Scientist: What surface of the target does this binder cover?

Colleague: It covers a patch of the UPF0102 protein D1Z90_05110, from Gammaproteobacteria, where largely hydrophobic strand residues meet part of a helix and loops offering aromatic rings and hydrogen-bonding groups. All structures and outcomes here are computed predictions, untested by experiment.

Scientist: The target sequence is: MPITNSRAQGQYYEDKACDFLSQAGLRLVCRNYTTRQGEVDLIMRQADTLVFVEVKYRQQSQFGQAVETVTYRKQQRILAAAKHYLMTQNTQAYCRFDVIAYQADADSPLWVKNAFQEY

The starting 84-residue minibinder is: MSEAEKILDEMIRLIEEVLKKDFSEEEKEIFERVKAQLKELKKRGGSKEDMKRVIEEAIREVIKVGGPTSNSNYIFRMMLARVD

Predicted starting complex, target first:
Amino acid sequence: MPITNSRAQGQYYEDKACDFLSQAGLRLVCRNYTTRQGEVDLIMRQADTLVFVEVKYRQQSQFGQAVETVTYRKQQRILAAAKHYLMTQNTQAYCRFDVIAYQADADSPLWVKNAFQEY
Amino acid sequence: MSEAEKILDEMIRLIEEVLKKDFSEEEKEIFERVKAQLKELKKRGGSKEDMKRVIEEAIREVIKVGGPTSNSNYIFRMMLARVD
């Protein structure tokens, strides 16, 4: 499917990532969880662990050219959204923060588990 | 060439690109050491499990130096994802 703008691109890859993670055995909890302090693309569950997922797309097709990370500011926004979710849901789950990275011409995404964590 | 050898080549090339970027001297030392370890594994035909051990130790080290949100942590976690 051709990608014509950044919003359509984001939605497309979020859908692909949700399907990929579901096939890997994770269950969808929430899409596009948004608060005043932050947002996260996907909230998934793997057994007793809540997995907060950022989905990225890179035009660069080679692994060695993919050194750009989730910025510190973006990481803080995801952490804030996760805190908000946990507090409003009154849950005691362990948490993990993953990145799903799509690269042009790659057959499957790179699933970066524990990409970052709170101190 | 084997899948393991291909992964090793990719990781070594990634580290070479990373060393051109603005990282601390402590982080650069870790990247240089890991590159040397990966080259040694390539010479002796090291396994994915060997690679995982090298990468997991590097993660522990860079978290101490740059923190769990650092770019170096993310880069090594990308490498770990490649061998999983």

How do they fit together?

Colleague: Binder helix 4 lays Tyr74, Met78 and Ala81 against the strands and nearby loops, while its Asn71, Asn73 and Arg77 form hydrogen bonds. Pro68 and Thr69 in the preceding loop also touch the target, as does Leu14 in helix 1.

Scientist: What happens with K21L/N73A, in a binder loop and helix 4?

Colleague: This mutant ranks worse than the start. Binder Lys21 only grazes target Val67, whereas Asn73 hydrogen-bonds to the backbone of target Ala115, which alanine's side chain cannot do. That loss may matter, but the mutant has no reliable placement, and the swaps aren't separated.

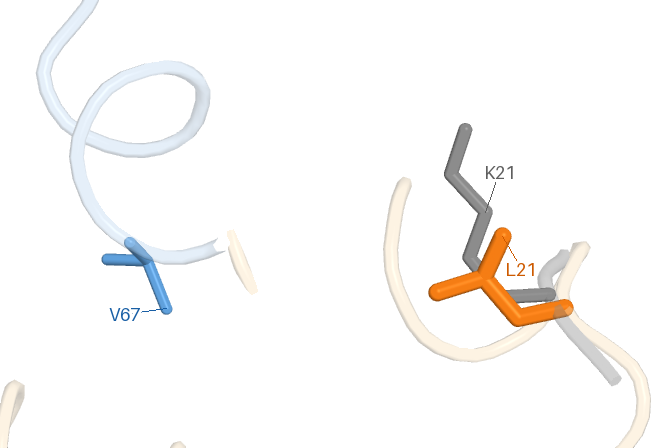
K21L is shown near target Val67, with the old side chain gray, the new one orange and target residues blue. Each close-up shows one of several predicted models, with close polar atoms joined by dashes; the text follows the consensus of the predictions, so the two can differ.

Scientist: What about A81E, in helix 4?

Colleague: It is predicted to impair binding severely. Binder Ala81 rests against target Leu110 and Val112, and with glutamate no convincing complex emerges. A longer, charged side chain probably fits poorly against these hydrophobic strand residues.

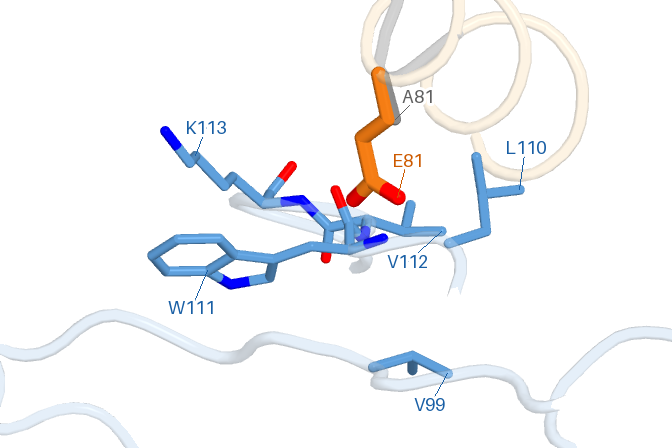
A81E is overlaid on the earlier design's pose, beside target Val99, Leu110 and Val112.

Scientist: And M79F, in the same helix?

Colleague: The ranking is essentially unchanged, so the starting design remains the current lead. Binder Met79 just brushes target Phe63, and phenylalanine finds no lasting contact. The position seems too peripheral for a ring to add anything.

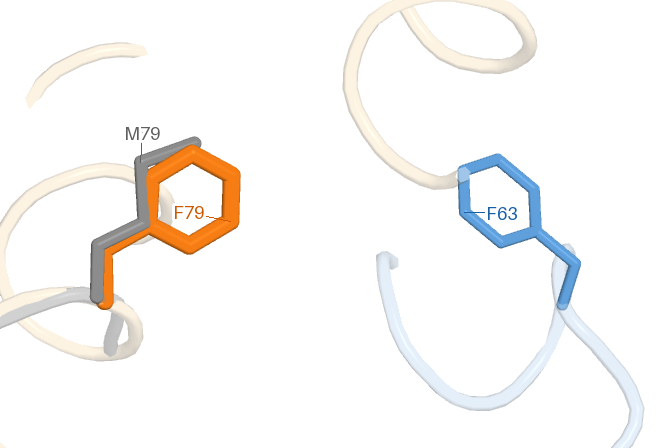
M79F is shown with target Phe63.

Scientist: How does T69M fare, in the binder loop before helix 4?

Colleague: It is predicted to improve binding, and this mutant becomes the current lead. The backbone hydrogen bond to target Gln75 persists, while methionine adds packing against target Gln75, Leu79, Phe116 and Gln117. Its long, flexible, nonpolar side chain apparently fills space that threonine cannot reach.

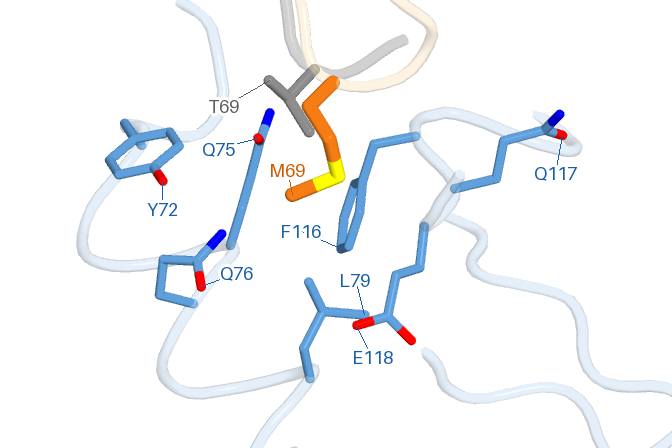
T69M is shown among target Gln75, Leu79, Phe116 and Gln117.

Scientist: What does K21A/N71Y do?

Colleague: It ranks far worse than the current lead and is dropped. In the lead, binder Lys21 lies against target Val67, and binder Asn71, in helix 4, both touches and hydrogen-bonds to target Thr69. The mutant cannot be placed reliably. Bulky tyrosine may disrupt that close polar fit, though shortening the lysine could contribute.

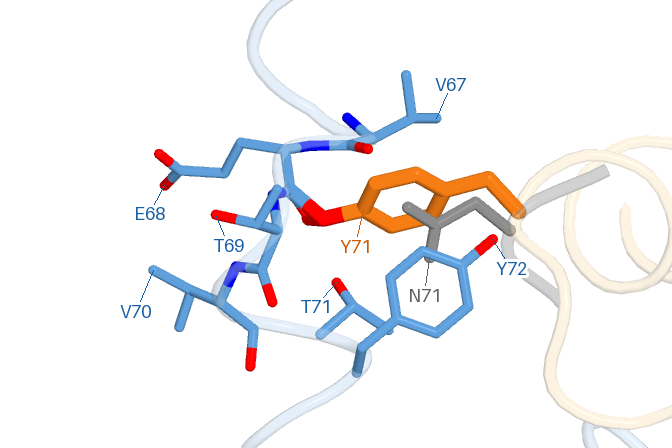
N71Y is shown beside the target stretch from Val67 to Tyr72.

Scientist: And the pair N71S/A81S?

Colleague: It is predicted to be very harmful, with no dependable bound arrangement. Serine may be too short to reproduce the asparagine's bond to target Thr69, and at binder position 81 it brings a hydroxyl toward target Leu110 and Val112. Either swap, or both, could be responsible.

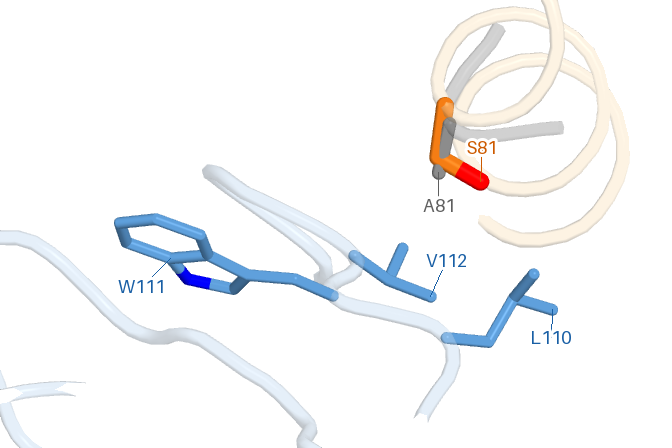
A81S is shown with target Leu110, Trp111 and Val112.

Scientist: What about R77K, in helix 4?

Colleague: It is predicted to be harmless but no real gain, so the current lead stays. Like arginine, lysine is long and positive, lies against target Asn114 and bonds to its backbone. It also touches target Ala115. Elsewhere, binder Met69 gains contact with target Tyr72, while binder Leu14 loses target Val67.

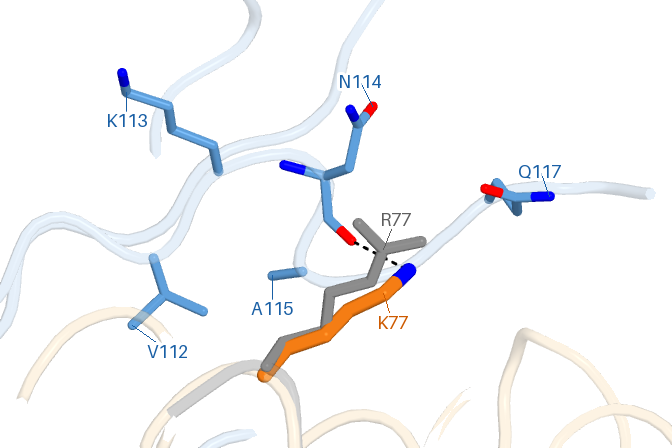
R77K is shown near target Asn114, Ala115 and Gln117.

Scientist: What comes of I75L/R77K, both in that helix?

Colleague: This mutant ranks better, and both swaps join Met69 in the current lead. Binder Ile75 touches target Thr69, while leucine reaches target Val67 as well. Lys77 again adds target Ala115, and Leu14 again loses Val67. Since R77K alone is neutral, the gain likely comes from leucine's different branching, by itself or together with the lysine.

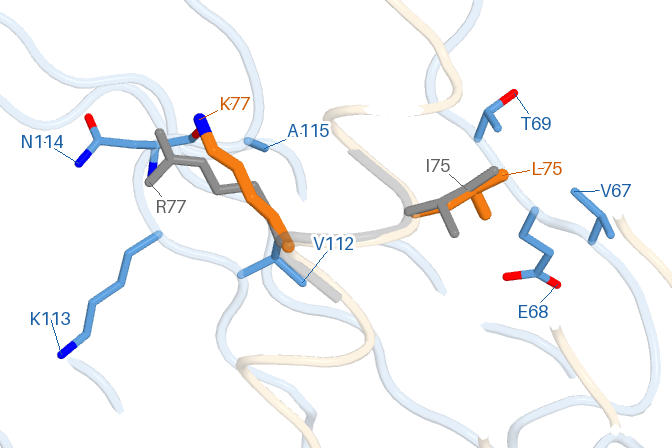
I75L and R77K are shown with target Val67, Thr69, Asn114 and Ala115.

Scientist: How about L14F/P68G, in helix 1 and the loop before helix 4?

Colleague: The pair is predicted to be helpful and is carried into the current lead. Binder Phe14 covers target Phe63 and Gly64, as leucine does. Gly68 gives up proline's packing on target Gln117 and Tyr119 but keeps the backbone-to-backbone hydrogen bond with Gln117.

Elsewhere, binder Met11 meets target Phe63, Met69 reaches target Glu118, and Lys77 bonds to target Gln117, although Met78 leaves target Val112. Aromatic packing and a more adaptable loop are both plausible causes, and this mutant cannot distinguish them.

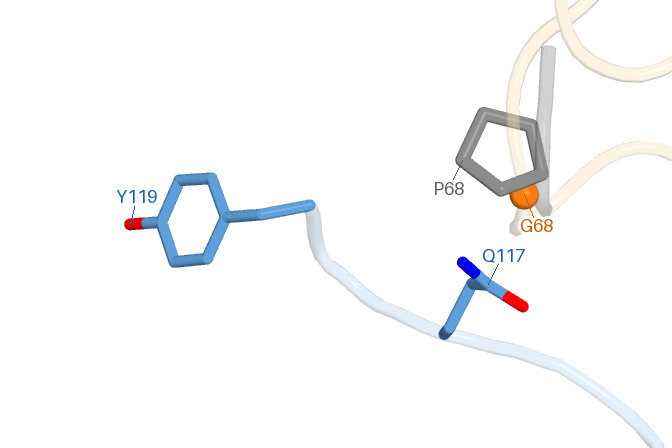
P68G is shown beside target Gln117 and Tyr119.

Scientist: What does G68T do in that loop?

Colleague: It ranks worse, so glycine stays. Threonine keeps the backbone bond with target Gln117 and adds packing and further hydrogen bonding there. However, binder Met69 loses target Glu118, and binder Lys77 loses its bond to Gln117. A branched side chain may shift the loop at its neighbors' expense.

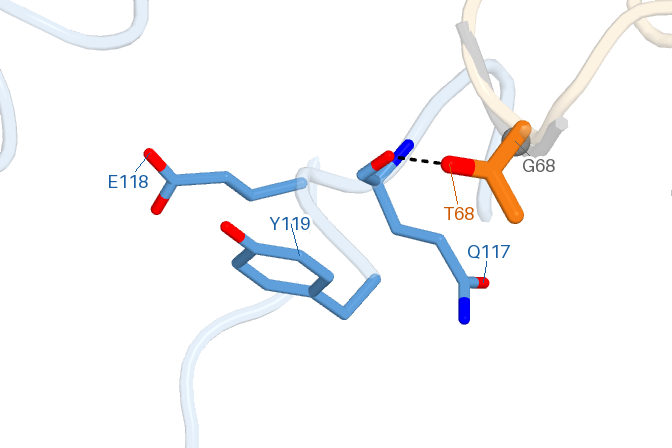
G68T is shown with target Gln117, Glu118 and Tyr119.

Scientist: And M69Y, next door?

Colleague: That swap is predicted to impair binding. Tyrosine retains methionine's contacts and adds a hydrogen bond to the backbone of target Glu118. Binder Ile63 gains target Tyr119, while Lys77 loses its bond to target Gln117. These contacts don't clearly explain the decline, but methionine is kept.

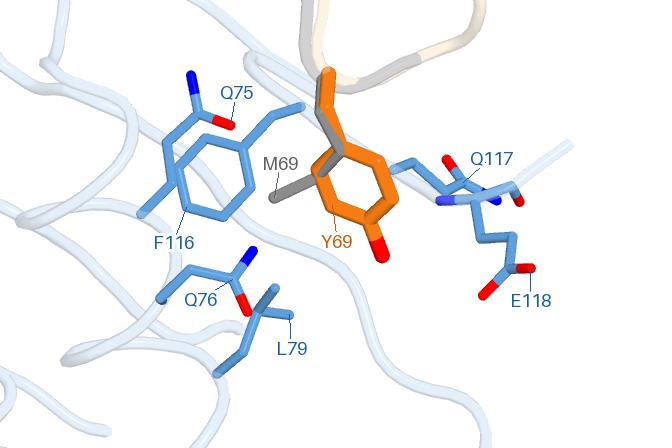
M69Y is shown among target Gln75, Leu79, Phe116 and Glu118.

Scientist: What happens with G68P/K77R, which restores those starting residues?

Colleague: It ranks far below the current lead. Proline regains packing on target Gln117 and Tyr119, and binder Met78 regains target Val112. But arginine lacks lysine's bond to Gln117, and binder Met69 loses target Glu118. Phe14 is still present, so the lead's advantage seems to depend on Gly68, Lys77 or both.

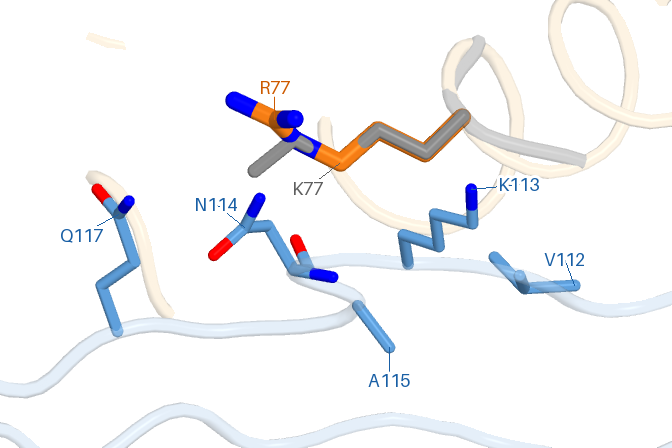
K77R is shown near target Asn114, Ala115 and Gln117.

Scientist: How does K77W/A81W fare, in helix 4?

Colleague: It is predicted to impair binding greatly, and no trustworthy pose results. The swaps remove binder Lys77, which bonds to target Asn114 and Gln117, and Ala81, which sits against target Val112. The large rings may keep the helix from seating, though neither can be blamed individually.

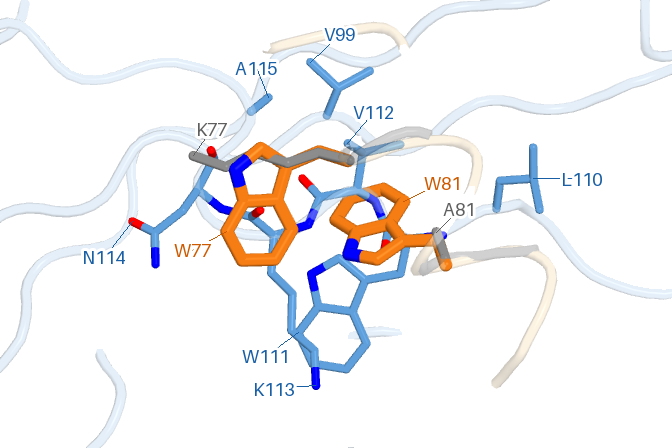
K77W and A81W are overlaid on the earlier design's pose, near target Leu110, Val112 and Asn114.

Scientist: What about G68H, back in the loop?

Colleague: Histidine there is predicted to be very harmful. It touches target Tyr119, but the backbone bond with target Gln117 disappears. Binder Met69 loses target Gln75 and Leu79 and meets Tyr72 instead. New contacts from binder Phe14 to target Val67 and from binder Asn71 to the backbone of target Val70 apparently don't compensate. As with threonine, a side chain here seems to disturb the loop's fit.

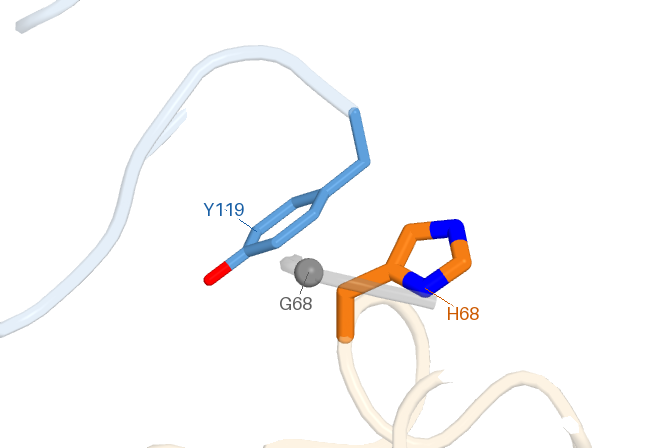
G68H is shown near target Tyr119, with the old binder overlaid on the new pose.

Scientist: And F14V/M69L?

Colleague: This mutant ranks much worse. Valine keeps target Phe63 but misses Gly64, while leucine loses target Leu79, Glu118 and the backbone bond to Gln75. Binder Met11, Val18 and Tyr74 also shed contacts, although Ile63 and Met78 gain some. Both replacements are hydrophobic, so reach and shape probably matter at one or both positions.

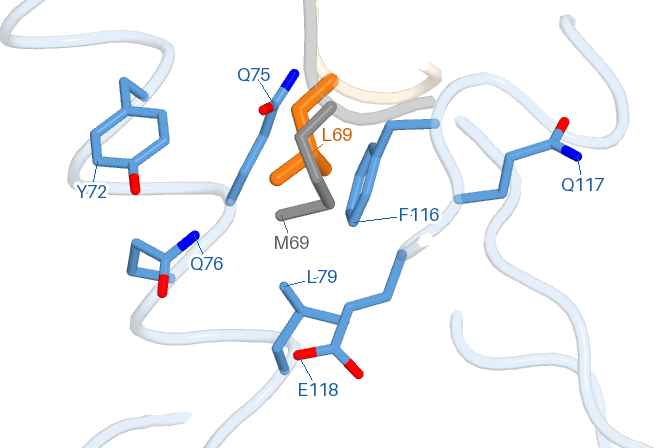
M69L is shown among target Gln75, Leu79, Phe116 and Gln117.

Scientist: What comes of F14Y/A81Q?

Colleague: It is predicted to be strongly harmful, leaving the binder's placement uncertain. Tyrosine adds a hydroxyl where binder Phe14 meets target Phe63 and Gly64, and glutamine puts a long polar group where Ala81 meets target Val112. The latter echoes A81E, but the tyrosine could contribute too.

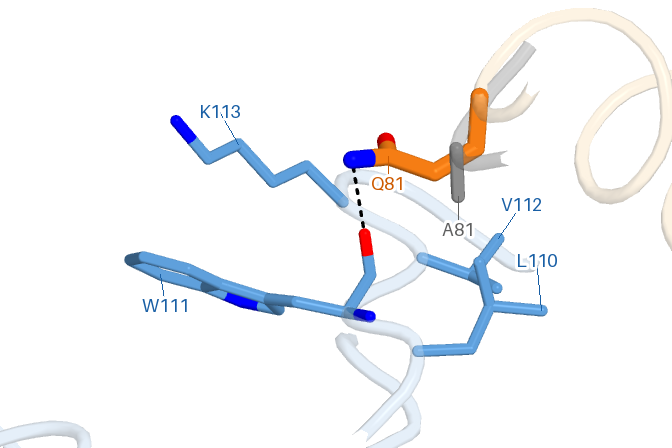
A81Q is shown with target Leu110, Trp111, Val112 and Lys113.

Scientist: How about G68P/M79I?

Colleague: It ranks far worse. Isoleucine, like methionine, only skims target Phe63. Proline lies against target Gln117 and Tyr119 without glycine's backbone bond. Binder Met69 loses its bond to target Gln75 and its contact with Glu118, and binder Met11 leaves Phe63. Proline's rigidity is the likelier cause, though it isn't isolated here.

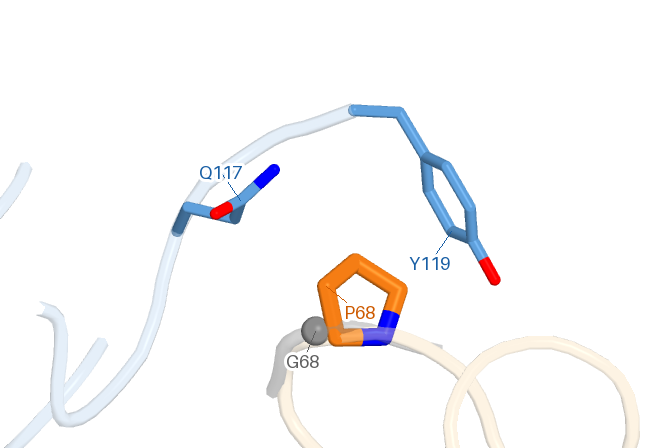
G68P is shown beside target Gln117 and Tyr119.

Scientist: What does R82Q do, in helix 4?

Colleague: It is predicted to impair binding sharply, so the current lead stands. Binder Arg82 rests on target Phe63, whereas glutamine merely grazes target Leu110. In helix 1, Met11, Phe14 and Val18 lose target Phe63, Gly64 and Val67, respectively. Arginine's flat, charged end suits aromatic rings and may steady this whole corner.

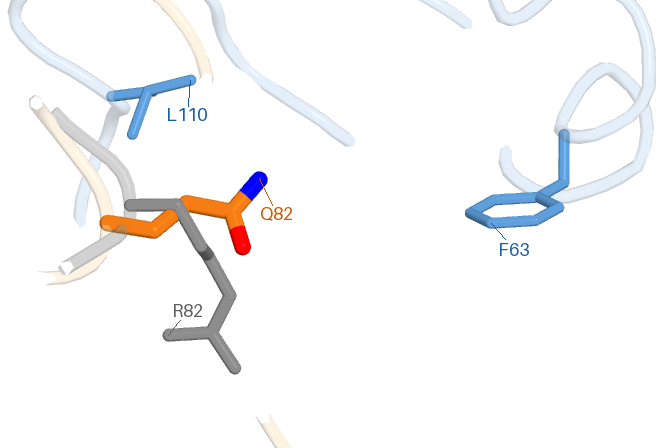
R82Q is shown with target Phe63 and Leu110.

Scientist: Which design is best overall?

Colleague: The one carrying L14F/P68G/T69M/I75L/R77K, which ranks far better than the start and has a confidently predicted interface. Its sequence is: MSEAEKILDEMIRFIEEVLKKDFSEEEKEIFERVKAQLKELKKRGGSKEDMKRVIEEAIREVIKVGGGMSNSNYLFKMMLARVD

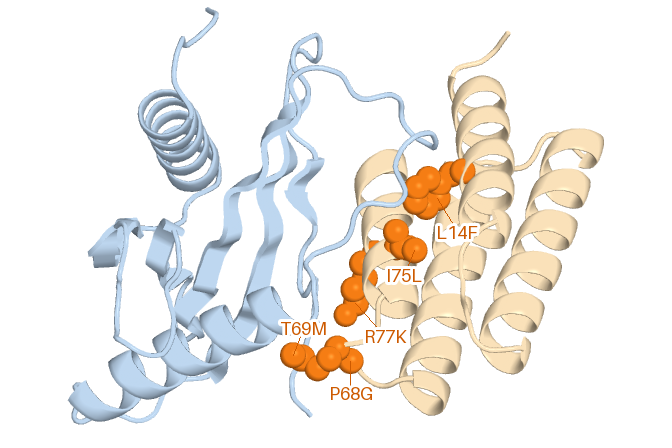
The whole final complex is shown with the target pale blue, the binder pale orange and side chains that differ from the start as orange spheres.

Scientist: So what does this target want from a binder?

Colleague: In the binder's loop, the predictions favor glycine at 68, its backbone bonded to target Gln117, and flexible, nonpolar methionine at 69, reaching target Leu79 and Phe116. Along helix 4, they favor polar Asn71 against target Thr69, leucine at 75 against target Val67, and small alanine at 81 against target Val112. Lys77 supplies hydrogen bonds to target Asn114 and Gln117. Aromatic Tyr74 spans target Thr69, Val99 and Val112, though it is never varied. Around target Phe63, the favored arrangement has binder Arg82 and a hydrophobic helix 1 face including Met11 and Phe14.

The predictions argue against threonine or histidine at 68, tyrosine at 69, glutamate at 81 and glutamine at 82. Paired swaps also suggest caution about restoring proline at 68, replacing Asn71 or Asn73, or putting other bulky or polar residues at 81. Extra contacts at one position can come at the cost of others, so each swap is best judged across the whole interface.